Client: My target is an SMI1/KNR4 family protein from Gammaproteobacteria, possibly a single domain of it. The site spans helices, strands and loops, mixing acidic and nonpolar side chains. My binder is an antibody Fv, numbered sequentially along each chain.

Target: MLSQKVKQYLTNQGWWFDDASEDYKSALSKLGINQSSEMYEFYVHAEDGPTFYSRKKEIYQLGWFILNSDYELDLKRTHNSLGLSEEYIPLDSFEGEYGFFYNKETGEVAELSLGDKLEAFKAGNSQPRWKNYNAFIEWFFEL

Starting design: VH: QITLKESGPTLVKPTQTLTLTCTVSGFPLSKAIIHWIRQPPGKALEWLGVINVLGKKYYNAAFMSRLTITKDNSKNQVVLTMNNMDPVDTATYYCARLKFGPIDEAYWGQGTLVTVSS VL: DIQMTQSPSSLSASVGDRVTITCKASQDIYKKLAWYQQKPGKAPKLLIYDASNRDTGVPDRFSGSGYGTDFTFTISSLQPEDIATYFCQQLKRPPFTFGQGTKLEIK

Here is the predicted structure of the unmutated complex.
């Protein structure tokens, strides 16, 4: 269940919509996102244009990018070029060789950079920074 | 190759309804987001609205009372309808795909001039 | 709505000159700003996306910078083929509004 802090923040910004987007539900289902997850709840109800911006960082409105961009290229980079396993999906464009990745099996979110951080993570020498999507998105919006 | 082409009347009388068609080729419309943008002669571009791959629409509030965007994926056509035209609506009308980040690519139609006069 | 204020409205410069055009957003748009070149009778051509990234095939003399509300577009050495009107557009939130344009002429 998405945290009340996040819902209240989104409501205060005018970015929360009580009627879930059927389009974004369809988009997330194509990626195999658990329909009861907090991550799913966020992306089907929250929107501020194509992206969210906080902490001088930008993340996708994932439903929008699945439907309106070549998001398959983001997936190919994640799995083929960066070498992350298939359960990881990118939450942003990996601009500056840095980005956030959601594990759809565990619900954890990783913060990775190309080079030593990525290699340590793939070797099992570091852990995802956030244990669930609520922790990640509360951090992202500074809540 | 990806192309967008606007078609429709070049002359419309005041109070009439304008209907413009954007025909997309080079890939299926079911996988595209199409914006409508206009430019009055010698003036700034004005964003009118957008329709996405699943038909979700956002309209510029300044035009939303008169504006409808629809699409027919089987024909690769996006249709702009604007009611109650006025001479101030004289403009070149474009359909376009816009670049929102490194993944997207921008494509613009050549535009079609619509003149609104008696 | 996010208003884009562009300056100057017109500009005259010589071949080889450095040209600078600015856009100011009424709200924080982070880096979601595009710069376009438009020649008479033609559709706009994208030059810069995300404030500072050149689109494919755009010459190195075109550059952009800024984030937040204040953005700058630069032509480092003006060429004869750069005669055009230049526009910024914000892509942070709909309506995805444009600046009013800068008409660039060669002396």
């Amino acid at each position: 269940m998405l945290s009340q802090k996040v819902k209240q923040y989104l409501t205060n910004q005018g970015w929360w919509f009580d009627d879930a987007s059927e389009d974004y539900k369809s988009a997330l289902s194509k990626l195999g996102i658990n329909q009861s997850s907090e991550m799913y709840e966020f992306y089907v109800h929250a929107e501020d244009g194509p992206t969210f911006y906080s902490r001088k960082k930008e993340i996708y409105q994932l439903g929008w990018f699945i439907l309106n961009s070549d998001y398959e290229l983001d997936l190919k980079r994640t799995h083929n070029s960066l070498g992350l396993s298939e359960e990881y999906i990118p939450l942003d464009s990996f601009e500056g060789e840095y980005g956030f990745f959601y594990n759809k099996e565990t619900g954890e979110v990783a913060e990775l950079s190309l080079g030593d951080k990525l290699e340590a993570f793939k070797a099992g020498n570091s852990q995802p920074r956030w244990k669930n999507y609520n922790a990640f998105i509360e951090w992202f919006f500074e809540l | 190759q990806i192309t967008l082409k606007e078609s429709g009347p070049t002359l419309v009388k005041p109070t009439q309804t304008l209907t413009l068609t954007c025909t997309v080729s080079g890939f299926p419309l079911s996988k595209a987001i199409i914006h409508w943008i206009r430019q009055p002669p010698g003036k700034a571009l004005e964003w009118l609205g957008v329709i996405n791959v699943l038909g979700k629409k956002y309209y510029n509030a300044a035009f939303m009372s008169r504006l409808t965007i629809t699409k027919d994926n089987s024909k690769n056509q996006v249709v702009l309808t604007m009611n109650n035209m006025d001479p101030v609506d004289t403009a070149t009308y474009y359909c376009a795909r816009l670049k929102f980040g490194p993944i997207d690519e921008a494509y613009w139609g050549q535009g079609t001039l619509v003149t609104v006069s008696s | 709505d996010i208003q884009m204020t562009q300056s100057p409205s017109s500009l005259s410069a010589s071949v080889g000159d450095r040209v600078t055009i600015t856009c100011k957003a009424s709200q924080d748009i982070y880096k979601k700003l595009a710069w376009y070149q438009q020649k008479p009778g033609k559709a706009p051509k994208l030059l810069i996306y995300d404030a500072s990234n050149r689109d494919t095939g755009v010459p190195d003399r075109f550059s952009g910078s800024g984030y937040g509300t204040d953005f700058t577009f630069t032509i480092s050495s003006l060429q004869p083929e750069d005669i055009a009107t230049y526009f910024c557009q914000q892509l942070k939130r709909p309506p995805f509004t444009f600046g009013q344009g800068t008409k660039l002429e060669i002396k």

Consultant: The structures and binding effects here all come from a model, with no assay behind them. Each mutant is compared with the incumbent, the best design so far.

Client: I'm planning to change VH Leu54 to Tyr. What happens to binding?

Consultant: Predicted binding decreases. In CDR-H2, Leu54 rests against target Leu67. The mutant has no reliable pose, so I can only infer that a larger, more polar ring suits that spot less.

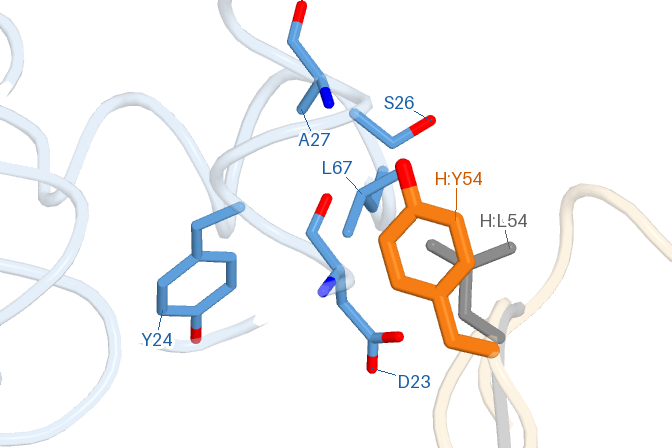
VH Leu54 to Tyr, overlaid on the earlier pose near target Asp23 and Leu67, with the old side chain gray, the new orange and target residues blue. Each close-up shows one of several predicted models, with close polar atoms joined by dashes; the description keeps to bonds found in a majority of the models.

Client: What does VH Phe100 to Thr do to affinity?

Consultant: It lowers predicted affinity. This CDR-H3 ring lies against target Pro50 and Trp64. The mutant's placement is uncertain, but small, polar threonine probably cannot cover that nonpolar patch.

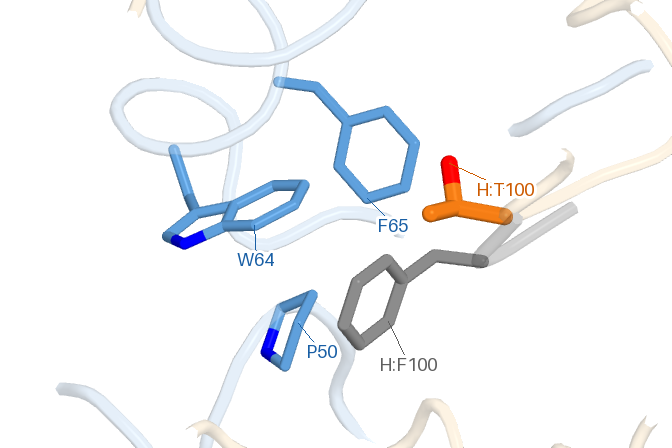
VH Phe100 to Thr, beside target Pro50, Trp64 and Phe65.

Client: Does the Fv bind better with VL Lys32 to Asn?

Consultant: No, it is predicted to be far worse. Lys32, in CDR-L1, forms a salt bridge with target Glu58. No dependable pose emerges, but a shorter, neutral asparagine cannot supply that charge pairing.

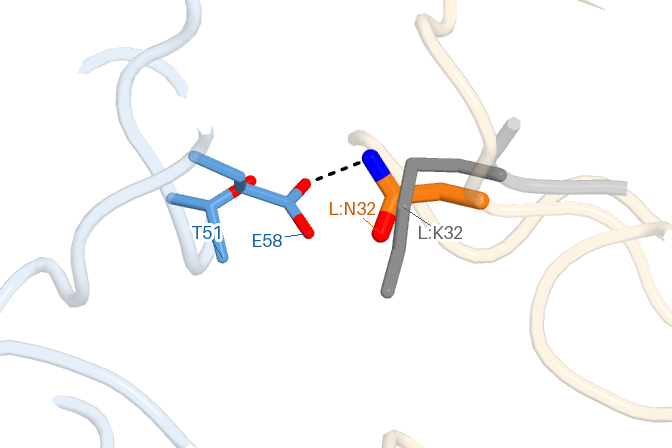
VL Lys32 to Asn, beside target Thr51 and Glu58.

Client: If we swap VL Lys31 to His, does the binder hold on any differently?

Consultant: Yes, its modelled hold weakens. This CDR-L1 lysine pairs with target Glu95. Histidine is shorter and mostly uncharged, so it likely gives up the salt bridge, though its contacts are unresolved.

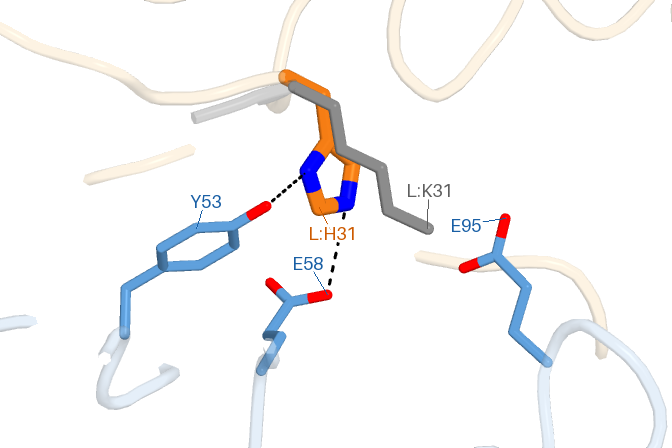
VL Lys31 to His, near target Tyr53, Glu58 and Glu95.

Client: I'm planning to change VL Lys92 to Gly. What happens?

Consultant: Predicted binding drops sharply. From CDR-L3, Lys92 makes a salt bridge with target Asp48 and hydrogen bonds to the backbone of Asp48 and Thr51. The mutant cannot be placed with confidence, but glycine removes the side chain and may also loosen the loop.

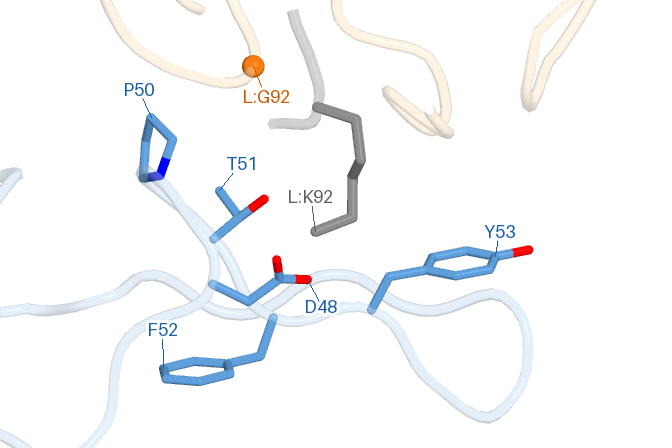
VL Lys92 to Gly, near target Asp48, Thr51 and Tyr53.

Client: What does VH Ile103 to Leu do to affinity?

Consultant: It raises predicted affinity greatly, and this mutant becomes the incumbent. In CDR-H3, isoleucine touches target Leu73, while leucine meets both Leu73 and Asp74. The two are isomers, so the gain presumably comes from a better fit against that helix.

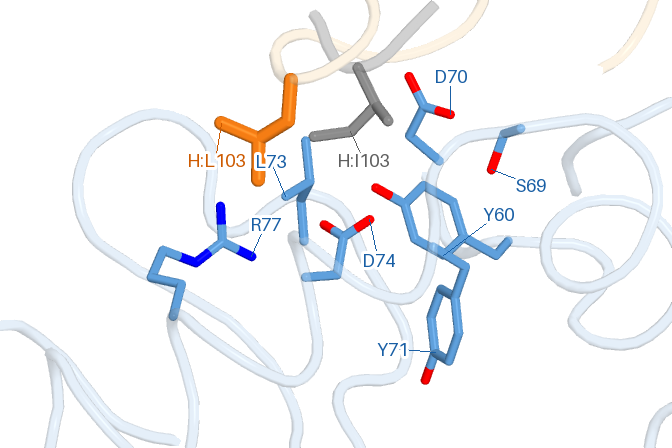
VH Ile103 to Leu, near target Asp70, Leu73 and Asp74.

Client: Is binding better with VH Val53 to Lys?

Consultant: Yes, far better in the prediction, so Lys53 is carried forward with Leu103. In CDR-H2, valine contacts target Leu67 and shares a backbone hydrogen bond with it. Lysine keeps both, adding hydrogen bonds to the backbone of target Ile66 and Ser69 and a salt bridge with Glu72. VH Asn52 also picks up contact with target Asn68. Lysine's carbon chain seems to preserve the packing while its charged tip reaches new partners.

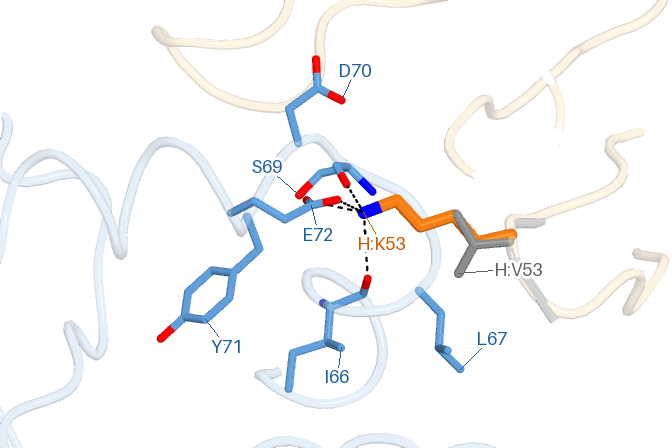
VH Val53 to Lys, near target Ile66, Leu67, Ser69 and Glu72.

Client: If we swap VL Lys32 to His, does the hold change?

Consultant: Yes, it is expected to weaken, so lysine stays. Histidine touches target Pro50 and Thr51 and hydrogen bonds to Thr51 and Glu58, but the salt bridge goes. Elsewhere, VH Leu54 gains target Asp23 and VL Tyr30 gains target Asp48, while VH Asn52 loses target Leu67 and Asn68, and VH Phe100 loses target Pro50. Together with the asparagine mutant, this suggests that position 32 needs its charge.

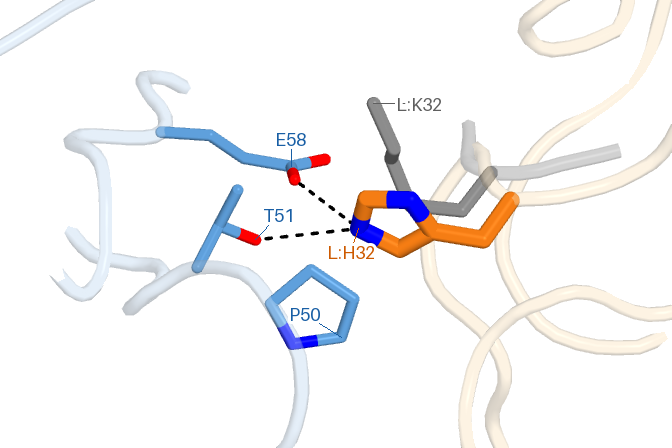
VL Lys32 to His, beside target Pro50, Thr51 and Glu58.

Client: I'm planning to change VH Phe100 to Asp. What happens to binding?

Consultant: Computed binding falls steeply. In the incumbent, the ring covers target Pro50, Trp64 and Phe65. There is no trustworthy pose for the mutant, but burying a carboxylate there, on an already acidic target, is probably costly.

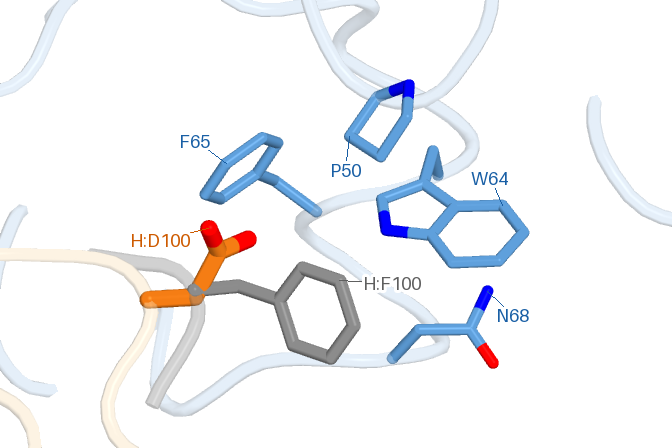
VH Phe100 to Asp, beside target Pro50, Trp64 and Phe65.

Client: What does VL Tyr30 to Arg do to affinity?

Consultant: It lowers modelled affinity. The CDR-L1 tyrosine lies against target Tyr53, Lys56 and Glu58 and hydrogen bonds to the Lys56 backbone. Arginine keeps only Tyr53, and VL Phe96 loses target Pro50. Extra positive charge apparently cannot replace the ring's fit.

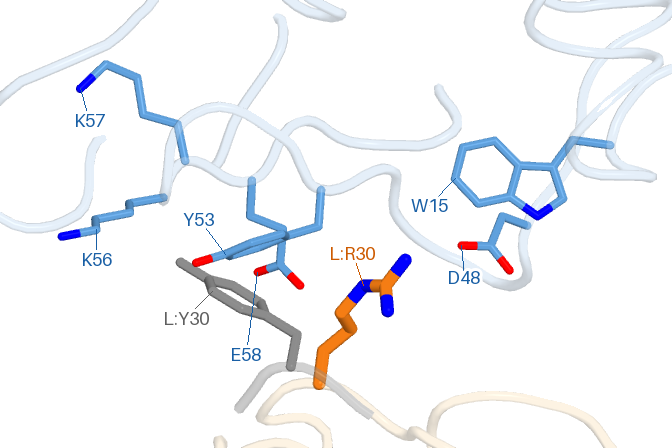
VL Tyr30 to Arg, near target Tyr53, Lys56 and Glu58.

Client: Does it bind better with VH Ile33 to Ala?

Consultant: Yes, it is predicted to, and Ala33 joins the incumbent. In CDR-H1, isoleucine touches target Asn68 and Ser69, alanine only Asn68. VH Asn52 trades its contact with target Asn68 for a hydrogen bond to Asp23, and VL Tyr30 loses its bond to the target's Lys56 backbone. A smaller residue may let the loops settle, but the contacts do not clearly explain the gain.

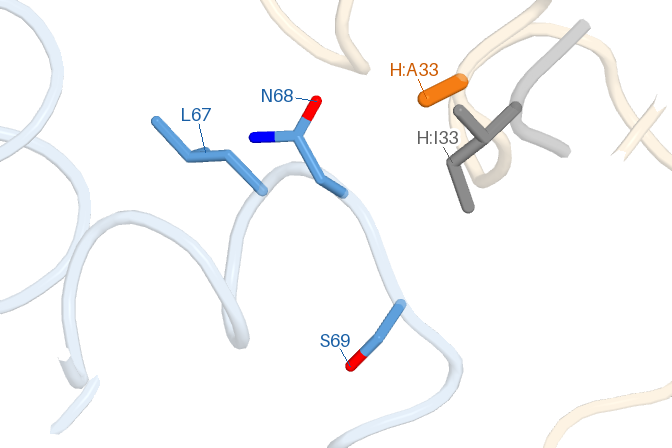
VH Ile33 to Ala, beside target Leu67, Asn68 and Ser69.

Client: If we swap VH Leu103 to Val, does it hold on differently?

Consultant: Not really; the predicted hold is about the same, so leucine stays. Valine keeps target Leu73 and Asp74 and adds Asp70. Since valine branches like isoleucine, branching alone cannot explain the earlier gain. Contact with Asp74, shared by leucine and valine, may matter more.

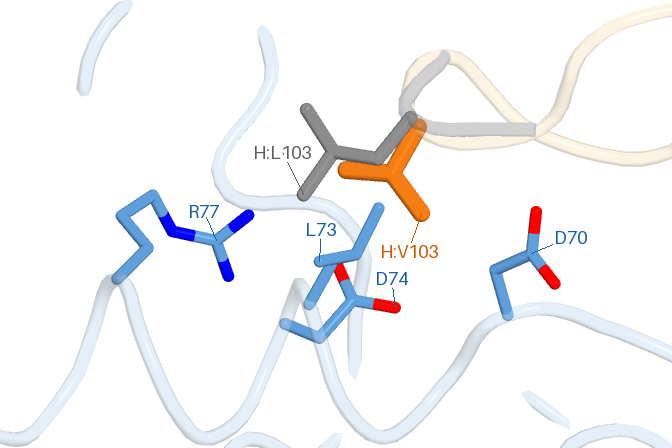
VH Leu103 to Val, near target Asp70, Leu73 and Asp74.

Client: I'm planning to change VH Phe100 to Leu. What happens?

Consultant: Predicted binding decreases greatly. Leucine retains target Trp64 but misses Pro50 and Phe65, and VH Asn52 loses its hydrogen bond to target Asp23. Being hydrophobic seems insufficient without the ring's breadth.

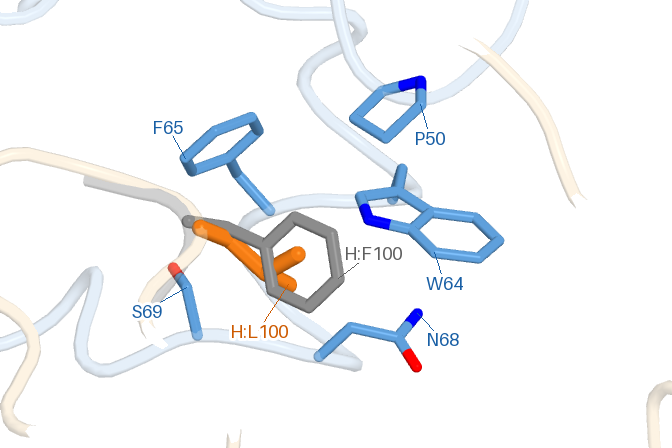
VH Phe100 to Leu, beside target Pro50, Trp64 and Phe65.

Client: What does VH Arg97 to Leu do to affinity?

Consultant: Nothing meaningful; computed affinity holds steady and arginine stays. This CDR-H3 residue forms a salt bridge with target Asp70, whereas leucine makes no lasting contact. Perhaps that bridge barely repays the cost of taking its charges out of water.

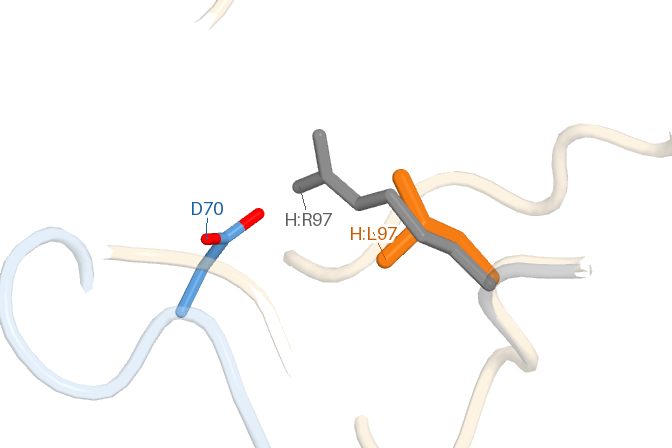
VH Arg97 to Leu, near target Asp70.

Client: Is binding better with VL Leu91 to Lys?

Consultant: No, it is predicted to be about the same, and the incumbent stands. Either residue at this CDR-L3 position only grazes target Pro50, so the new charge appears to have no partner.

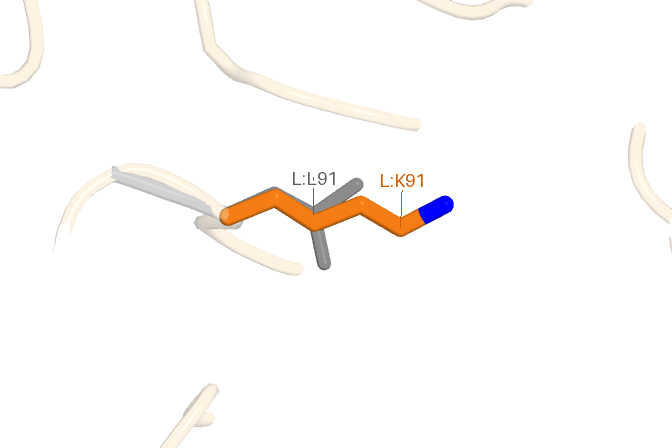
VL Leu91 to Lys, with no target residue close enough to draw.

Client: If we swap VL Phe96 to Trp, is the hold any different?

Consultant: Not really; the modelled hold is much as before, so phenylalanine stays. From CDR-L3, it touches target Pro50 and Trp64. Tryptophan keeps only Pro50, and VH Asn52 loses its bond to target Asp23. The contacts do not show why those losses cost so little.

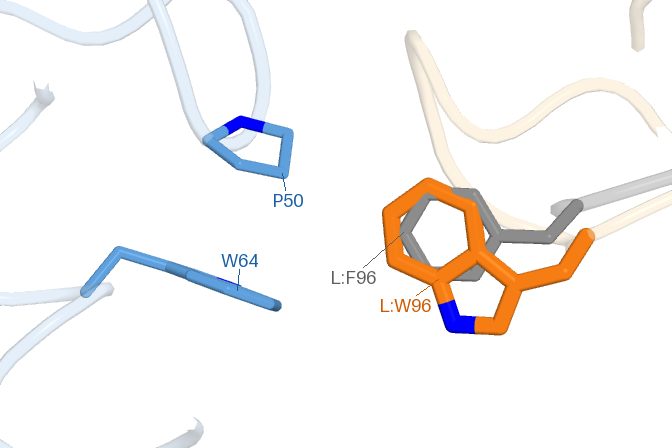
VL Phe96 to Trp, beside target Pro50 and Trp64.

Client: Which design ranks best overall?

Consultant: The one combining VH Ile33 to Ala, Val53 to Lys and Ile103 to Leu. It is predicted to bind far better than the start, with a confidently modelled interface.

Its sequence: VH: QITLKESGPTLVKPTQTLTLTCTVSGFPLSKAAIHWIRQPPGKALEWLGVINKLGKKYYNAAFMSRLTITKDNSKNQVVLTMNNMDPVDTATYYCARLKFGPLDEAYWGQGTLVTVSS VL: DIQMTQSPSSLSASVGDRVTITCKASQDIYKKLAWYQQKPGKAPKLLIYDASNRDTGVPDRFSGSGYGTDFTFTISSLQPEDIATYFCQQLKRPPFTFGQGTKLEIK

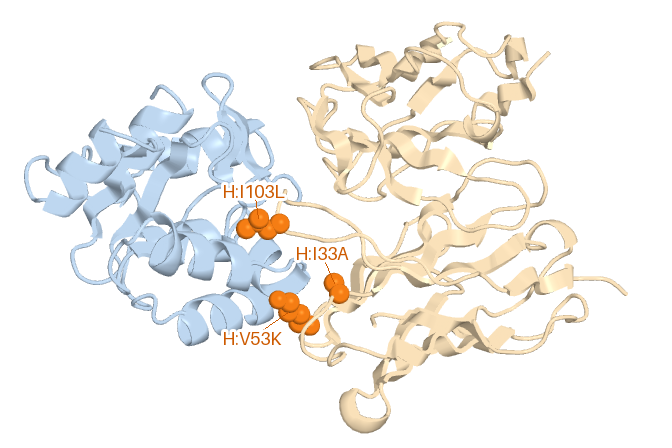
The whole final complex, with the target pale blue, the binder pale orange and side chains that differ from the start as orange spheres.

Client: So what does this target want from a binder?

Consultant: The predictions favor phenylalanine at VH 100, covering target Pro50, Trp64 and Phe65, and lysines at VL 31, 32 and 92, pairing with target Glu95, Glu58 and Asp48 respectively. They also favor lysine at VH 53, bonding to the target backbone at Ile66 and Ser69, although its Glu72 salt bridge is absent from the final model. Around these, they prefer leucine or valine at VH 103, a small alanine at VH 33, leucine at VH 54 and tyrosine at VL 30.

They argue against shrinking or charging VH 100, neutralizing those VL lysines, or putting tyrosine at VH 54. VH 97, VL 91 and VL 96 tolerate the mutations tried. Positive charge seems useful only where it reaches a suitable partner without sacrificing packing.